Minibinder variants against a bacterial Impact N-terminal domain-containing protein

Target sequence: MADEHYFYSVGRQRIKMIKIKRSVFVCTLDHVESIEKAKAFISRISKANKTATHNCWAYILGEKGGVFHSSDAGEPSGTAGKPMLNILKNYHMTQTAAVVTRYFGGVKLGVRGLMDAYAESVKQTIDMEELKKLTQTICLEIQLPYGVNDIVINLLKPLQARILNTVYTERIVHHIEIETNRYAQVENLLMEFQSQGKLNFQVLPDQGN

Starting binder, 77 residues: DNITKEDVKAYGLTAEEFLEAAKELLEEIGKDVAGVYKRAKAKHGNDMEAVAAFLKREGIEIDLEDIREIAERRRRQ

Backbone model:
Amino acid sequence: MADEHYFYSVGRQRIKMIKIKRSVFVCTLDHVESIEKAKAFISRISKANKTATHNCWAYILGEKGGVFHSSDAGEPSGTAGKPMLNILKNYHMTQTAAVVTRYFGGVKLGVRGLMDAYAESVKQTIDMEELKKLTQTICLEIQLPYGVNDIVINLLKPLQARILNTVYTERIVHHIEIETNRYAQVENLLMEFQSQGKLNFQVLPDQGN
Amino acid sequence: DNITKEDVKAYGLTAEEFLEAAKELLEEIGKDVAGVYKRAKAKHGNDMEAVAAFLKREGIEIDLEDIREIAERRRRQ
Repeated sequence: MADEHYFYSVGRQRIKMIKIKRSVFVCTLDHVESIEKAKAFISRISKANKTATHNCWAYILGEKGGVFHSSDAGEPSGTAGKPMLNILKNYHMTQTAAVVTRYFGGVKLGVRGLMDAYAESVKQTIDMEELKKLTQTICLEIQLPYGVNDIVINLLKPLQARILNTVYTERIVHHIEIETNRYAQVENLLMEFQSQGKLNFQVLPDQGN
Repeated sequence: DNITKEDVKAYGLTAEEFLEAAKELLEEIGKDVAGVYKRAKAKHGNDMEAVAAFLKREGIEIDLEDIREIAERRRRQ
């Protein structure tokens, strides 16, 4: 039985500029794969917008969004970074960083108004396009006789297994990639054949996340 | 909704004034949004409605009040 929880990122950088009560908010949202890349992205955007009153940010990383940080960058505590991060979490995002650049327009928004504005800025940027579904995967090596190959491959197709590489020796060796949420079903299938001595398989070292 | 020639005229502006004020506004904000303007201009030239539509599609919402303020400042030069 598959776990149908998926996490999302963006396929390319997005920029959204909106105005709320005379203040301008520019959200820049991008895919980042590591803390180092998140920090480099935040630095680049802050330098590109050096005339801004504030450059607030949040990022979220890890297979299930378990690594996250945010900054209010001179806004009142809790009014920018956390609202931005909460939006990322609500959209089930990971491998994503957001910077919201604010230009103060002469009208104070108050604490609640700031929280809502930062959240809305990120939300509208996410909503510009569809999100990229991130698929967490496991790689397997399968060694099987030629006579069993077609049967096994045909049984793996409905499970969305993807063959990455095949080597033809005295036995056929496939490297396959499967979604983590389908692994239990694939394992059960392969164990059935392995118990009959008709193939061997093993999980390969982590290929990502 | 997209900004039309009628909207710009209602604010007392010409298409040319809109384009120049939008350029100034976005350059003041930052390099990335100024880059979007440059791409819009390169693709659509002086077609004000097409430039405005490009900006909106790329995430840039222009407030015509800001444009009017900039255009009026430029007229006093």

The site lies mainly on the target's strands, where Ile15, Met17, Val24, Val26 and Tyr103 offer nonpolar surface. Target Lys16, Lys19 and the loop residue Arg22 supply positive charge, and a helix contributes Ile45 and Ala48. The binder meets this site with helices 2, 3 and 5 and the loop between helices 4 and 5.

All structures and binding outcomes here are computed predictions, not measurements. Each design is made from, and compared with, the current lead, which at first is the starting binder.

1. Predicted gain, loss or no change from p.Glu61Arg/p.Asp63Arg? A large loss. In the current lead's loop, Glu61 forms a salt bridge with target Lys16 and a backbone hydrogen bond with target Met17, while Asp63 rests against target Lys19 and pairs with its charge. The variant cannot be placed reliably on the target. Two arginines facing two lysines probably turn attraction into repulsion, though the share of each mutation is unknown.

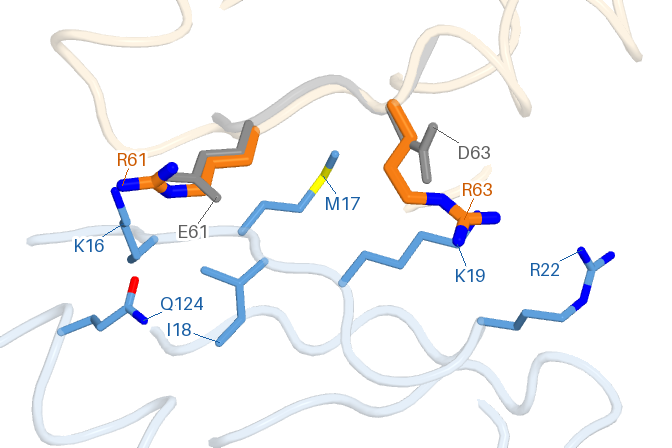
Binder p.Glu61Arg/p.Asp63Arg is overlaid on the earlier pose near target Lys16, Met17 and Lys19, with old side chains gray, new ones orange and target residues blue. The close-ups each come from a single predicted structure, whose polar contacts are dashed; some don't hold up in repeat predictions, and the text doesn't count them.

2. In what direction, if any, is p.Gly30Asn/p.Gly59Leu expected to move binding? Sharply downward. Both binder glycines sit in loops: Gly30 grazes target Ala48, Asn49 and Tyr103, and Gly59 bonds backbone to backbone with target Met17. No dependable bound arrangement emerges for the variant. Glycine allows turns and close approaches that larger residues resist, which may matter at either position or both.

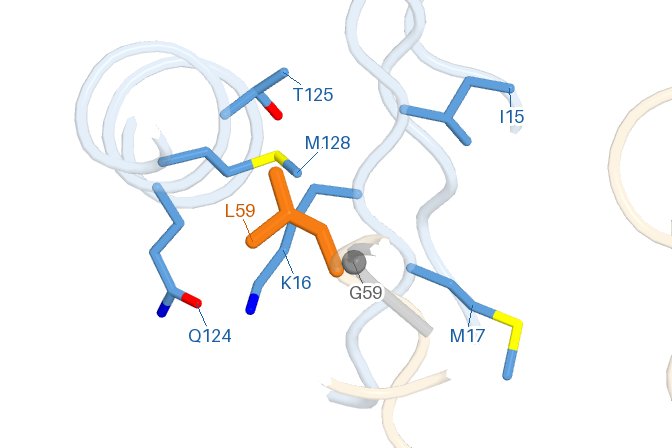
Binder p.Gly59Leu is laid onto the earlier pose beside target Ile15, Lys16, Met17 and Met128.

3. Is modeled binding tighter, looser or the same with p.Asp66Gln? Looser. Asp66, in binder helix 5, lies against target Lys19 and forms a salt bridge with it. Glutamine can hydrogen-bond but carries no charge, so weaker attraction to the lysine is a likely cause. The variant's own contacts are uncertain.

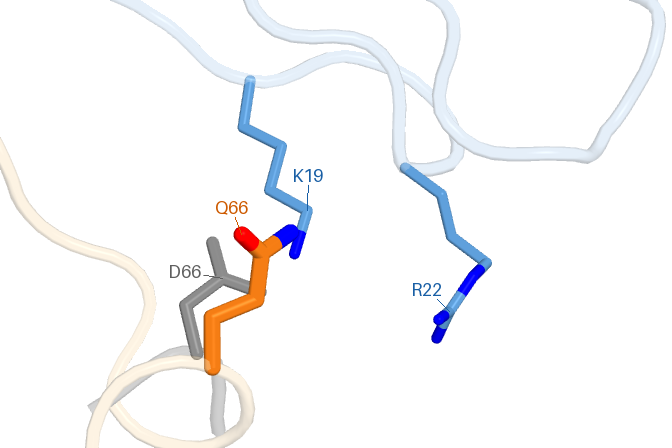
Binder p.Asp66Gln is superimposed on the earlier pose with target Lys19 and Arg22.

4. Predicted verdict on p.Glu58Arg/p.Asp63Phe? Strongly detrimental. Glu58, in binder helix 4, only brushes target Ile15 and Met128, whereas binder Asp63 is paired with target Lys19. The variant has no trustworthy placement. Phenylalanine cannot replace that salt bridge, and arginine adds positive charge near a basic site, so either mutation could do harm.

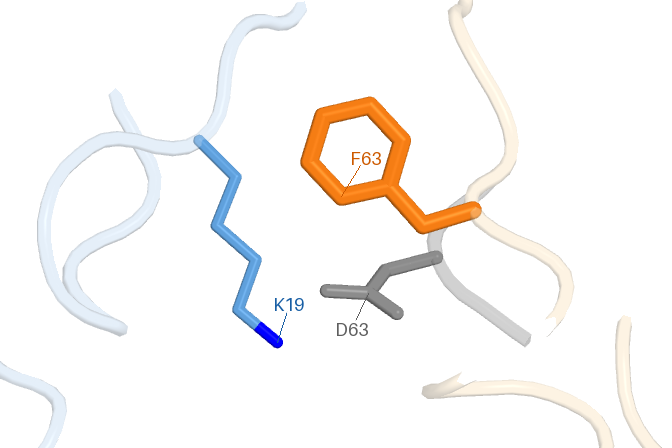
Binder p.Asp63Phe appears with target Lys19.

5. Does p.Leu26Gln/p.Glu28Ser make the modeled association less stable? Yes, much less stable. In binder helix 2, Leu26 leans on target Met17, and Glu28 makes a backbone hydrogen bond to target Thr51. How the variant would sit is unresolved. Polar glutamine may be a poor neighbor for methionine, and serine tends to weaken helices, but these effects cannot be separated.

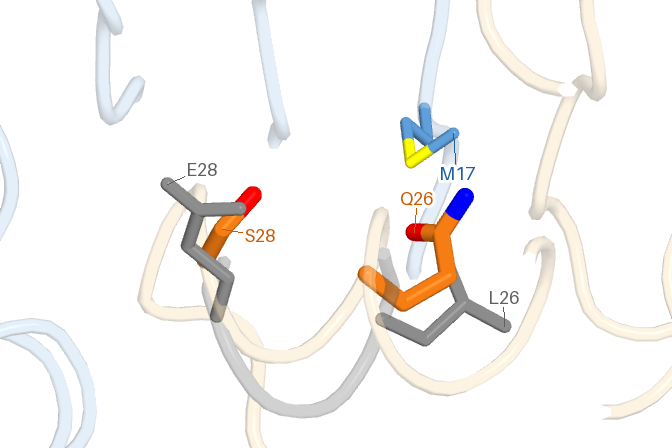
Binder p.Leu26Gln/p.Glu28Ser is overlaid on the earlier pose next to target Met17.

6. Gain, loss or no change in predicted binding from p.Ile60Leu? Loss. Binder Ile60 sits against target Met17, between two loop residues that bond to that methionine's backbone. Leucine is just as large and also nonpolar, yet the variant finds no convincing position. Its different branching may fit the methionine less well or alter the loop's shape. The starting binder remains the current lead.

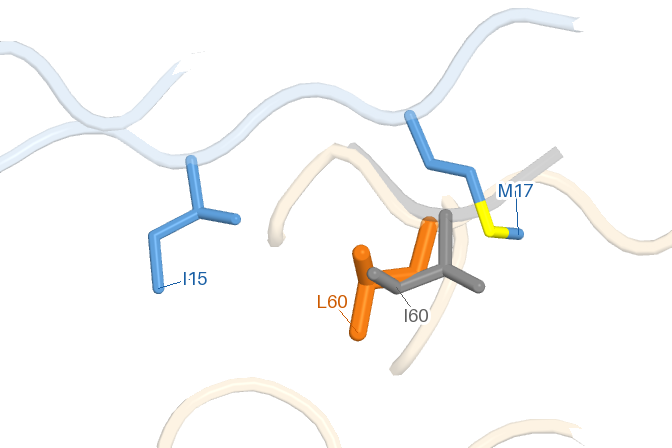
Binder p.Ile60Leu is shown with target Ile15 and Met17.

7. Which way, if at all, does p.Ile29Tyr move computed binding? Sharply upward. Ile29, in binder helix 2, contacts target Met17 and Tyr103 and makes a backbone hydrogen bond to the latter. Tyrosine lacks that bond in this model, but touches both residues and also reaches target Val24. Elsewhere, binder Val33 gains contact with target Val26, while binder Asp32 and Asp63 lose their packing against target Ile15 and Lys19, respectively. The broad ring probably covers the nonpolar patch more fully. This design becomes the current lead.

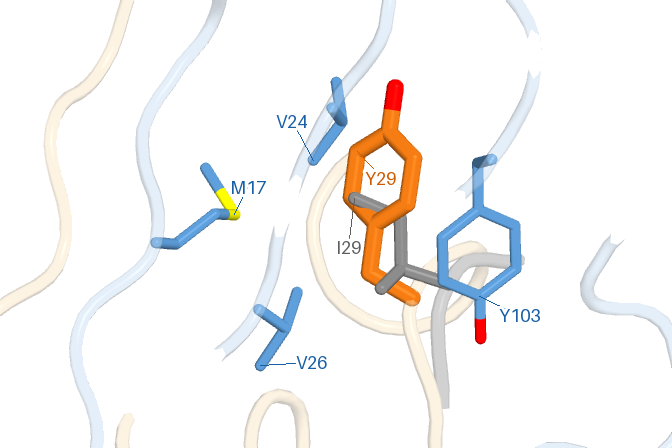
Binder p.Ile29Tyr is drawn among target Met17, Val24, Val26 and Tyr103.

8. Give a prediction for p.Glu61Met: tighter, looser or the same binding? Looser. Glu61 in the binder's loop forms a salt bridge with target Lys16, whereas methionine merely skims target Met17 and Lys19. The mutation appears to give up a charge pair without earning useful packing in return.

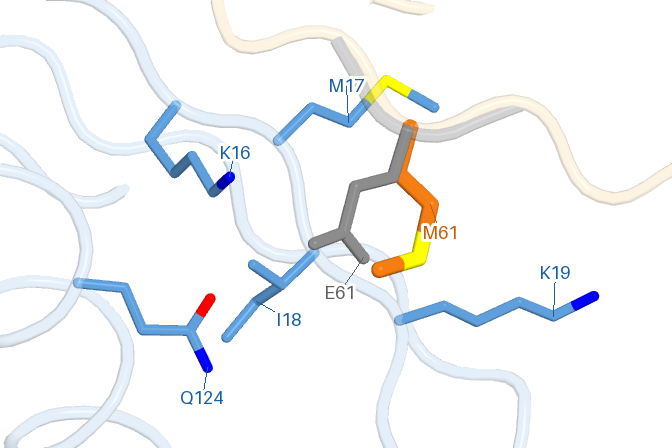
Binder p.Glu61Met appears alongside target Lys16, Met17, Ile18 and Lys19.

9. Computed verdict on p.Glu58Ile? Strongly detrimental. In the current lead, Glu58 of helix 4 forms a salt bridge with target Arg12. Isoleucine loses it and makes only glancing contact with target Ile15 and Met128. The lost charge is a plausible cause, although the bridge is absent from the starting model, so general attraction to a basic surface may matter as much as this particular pair.

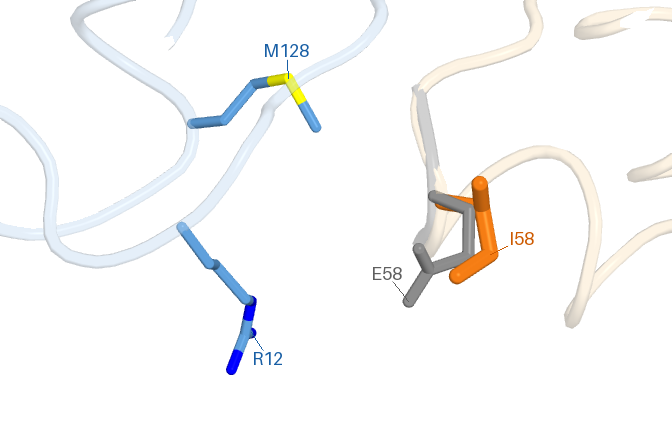
Binder p.Glu58Ile is shown with target Arg12 and Met128.

10. Is p.Tyr29Phe/p.Glu61Lys predicted to make the association less stable? Yes, far less stable. Beforehand, binder Tyr29 covers target Met17, Val24 and Tyr103, and binder Glu61 pairs with target Lys16. The new contacts cannot be assigned with confidence. Phenylalanine keeps the ring but drops the hydroxyl, and lysine sets like charges face to face. Repulsion is a reasonable suspect, but a role for the hydroxyl cannot be excluded.

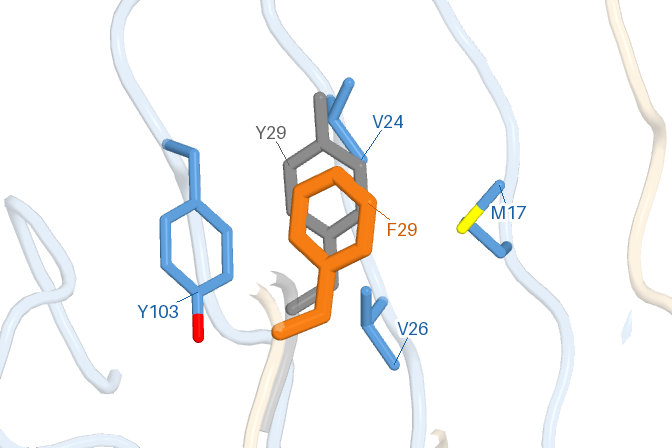
Binder p.Tyr29Phe is laid onto the earlier pose among target Met17, Val24, Val26 and Tyr103.

11. Expected gain, loss or no change from p.Asp32Gln/p.Glu61Asn? Gain. In binder helix 3, Asp32 has a salt bridge with target Arg44, which Gln32 exchanges for packing against target Ile45. In the loop, Asn61 gives up the bridge to target Lys16 and only lightly meets Lys16, Met17 and Ile18. Glutamine's longer side chain may suit the target helix, but the contacts do not fully explain a gain despite the lost bridges, and neither mutation can take the credit alone. Both carry forward in the current lead.

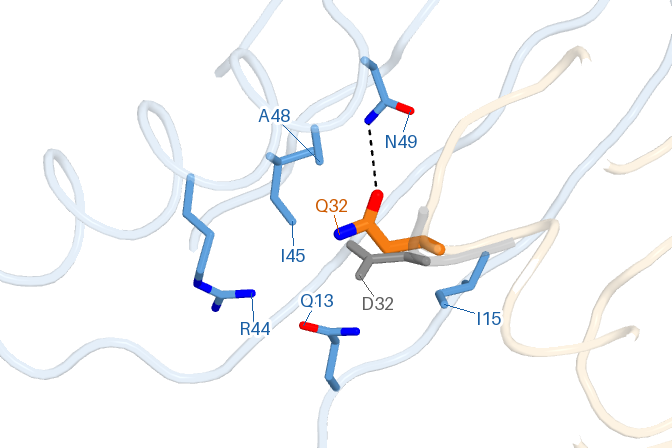
Binder p.Asp32Gln is drawn with target Ile15, Arg44, Ile45, Ala48 and Asn49.

12. In what direction, if any, does p.Glu28Gln/p.Val36Ile move predicted binding? Upward. Position 28 in binder helix 2 stays peripheral: glutamate grazes target Tyr103, and glutamine grazes both Tyr103 and Thr51. In helix 3, Val36 hardly reaches target Ile15, whereas the larger isoleucine settles against it. Binder Gln32 also trades its contact with target Ile45 for a hydrogen bond to target Thr28. Fuller nonpolar packing may contribute, though the mutations are only tested together. This design becomes the current lead.

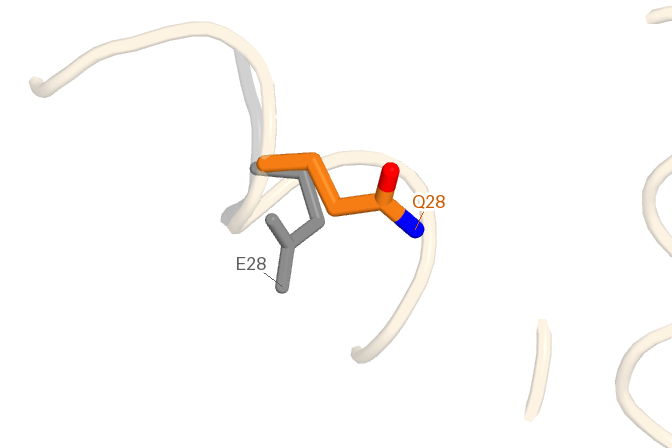
Binder p.Glu28Gln is shown with no target residue close enough to be drawn.

13. Tighter, looser or the same modeled binding with p.Tyr29Asn? Looser. Asparagine in binder helix 2 still meets target Val24 and Tyr103, but loses the contact with target Met17 and the backbone hydrogen bond to Tyr103 that Tyr29 makes in the current lead. Binder Gln32 picks up packing with target Ile45 and a hydrogen bond to target Asn49, evidently too little to compensate. A small polar side chain seems unable to span the patch as tyrosine does.

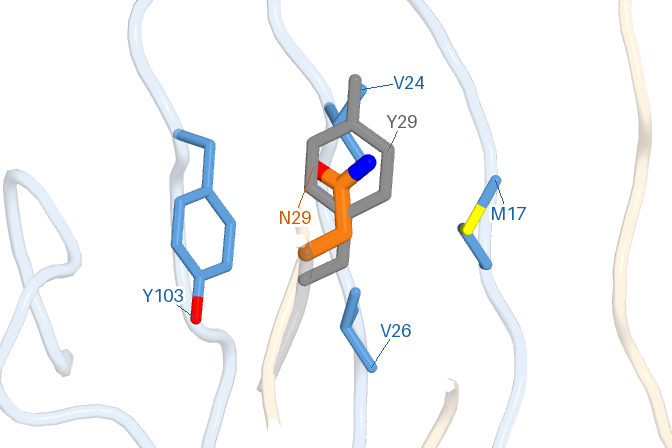
Binder p.Tyr29Asn appears among target Met17, Val24, Val26 and Tyr103.

14. Predicted verdict on p.Asn61Tyr/p.Glu69Lys? Roughly neutral. In the current lead, loop residue Asn61 bonds backbone to backbone with target Met17; tyrosine instead lies against target Met17 and Lys19. Glu69, in binder helix 5, now only brushes target Arg22, and lysine there makes no lasting contact. Both mutations may be mild, or their effects may cancel. Neither is carried forward.

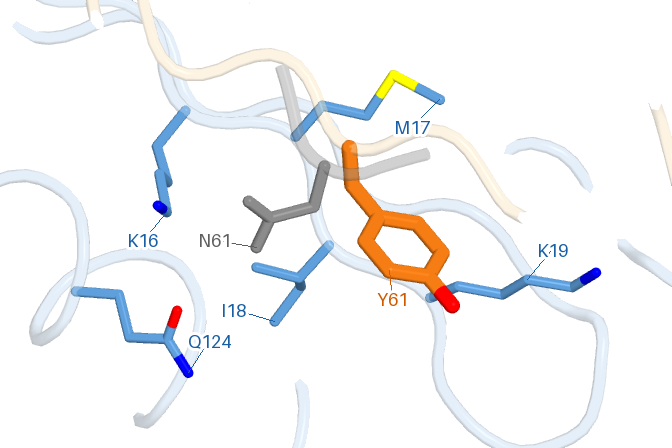
Binder p.Asn61Tyr is drawn beside target Lys16, Met17, Ile18 and Lys19.

15. Does p.Glu58Leu/p.Asp66Lys make the computed association less stable? Yes, much less stable. Glu58 in binder helix 4 here just skims target Ile15 and Met128, while Asp66 in helix 5 holds its salt bridge with target Lys19. The variant yields no reliable complex. Lysine at 66 probably repels Lys19, and removing the acid at 58 may add to the cost, in keeping with designs 3 and 9.

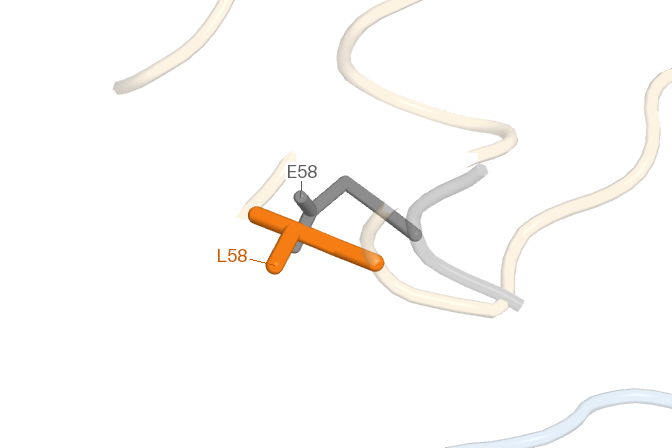
Binder p.Glu58Leu is shown with no target residue within drawing range.

The best design overall is design 12, which carries p.Glu28Gln/p.Ile29Tyr/p.Asp32Gln/p.Val36Ile/p.Glu61Asn. Its predicted binding is far better than that of the starting binder, and its interface is modeled with confidence.

Its sequence: DNITKEDVKAYGLTAEEFLEAAKELLEQYGKQVAGIYKRAKAKHGNDMEAVAAFLKREGINIDLEDIREIAERRRRQ

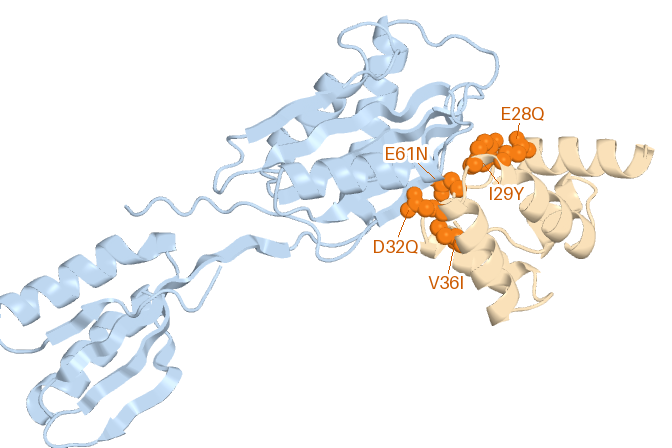
The whole final complex has the target in pale blue and the binder in pale orange, with side chains that differ from the start as orange spheres.

The predictions favor a binder that covers the target's nonpolar strand surface. Tyrosine at binder position 29 gives the clearest single gain, spanning target Met17, Val24 and Tyr103. Binder Leu26 and Ile60 also meet Met17, while binder Val33 and Ile36 cover target Val26 and Ile15, respectively. Binder Gln32 adds contact with Ile15 and a hydrogen bond to target Thr28, though support for Gln32 and Ile36 comes only from paired mutations.

They also favor aspartates at binder positions 63 and 66, facing target Lys19, and glutamate at 58. Binder Gly30, Lys31, Gly59 and Asn61 make backbone hydrogen bonds to the target, and the two glycines are safest kept. Position 61 accepts asparagine or tyrosine in the combinations tried, but fares worse with methionine and in both designs that make it positive. The models argue against removing or reversing the charges at 58, 63 and 66, placing a small polar residue at 29, or assuming that leucine can stand in for isoleucine at 60.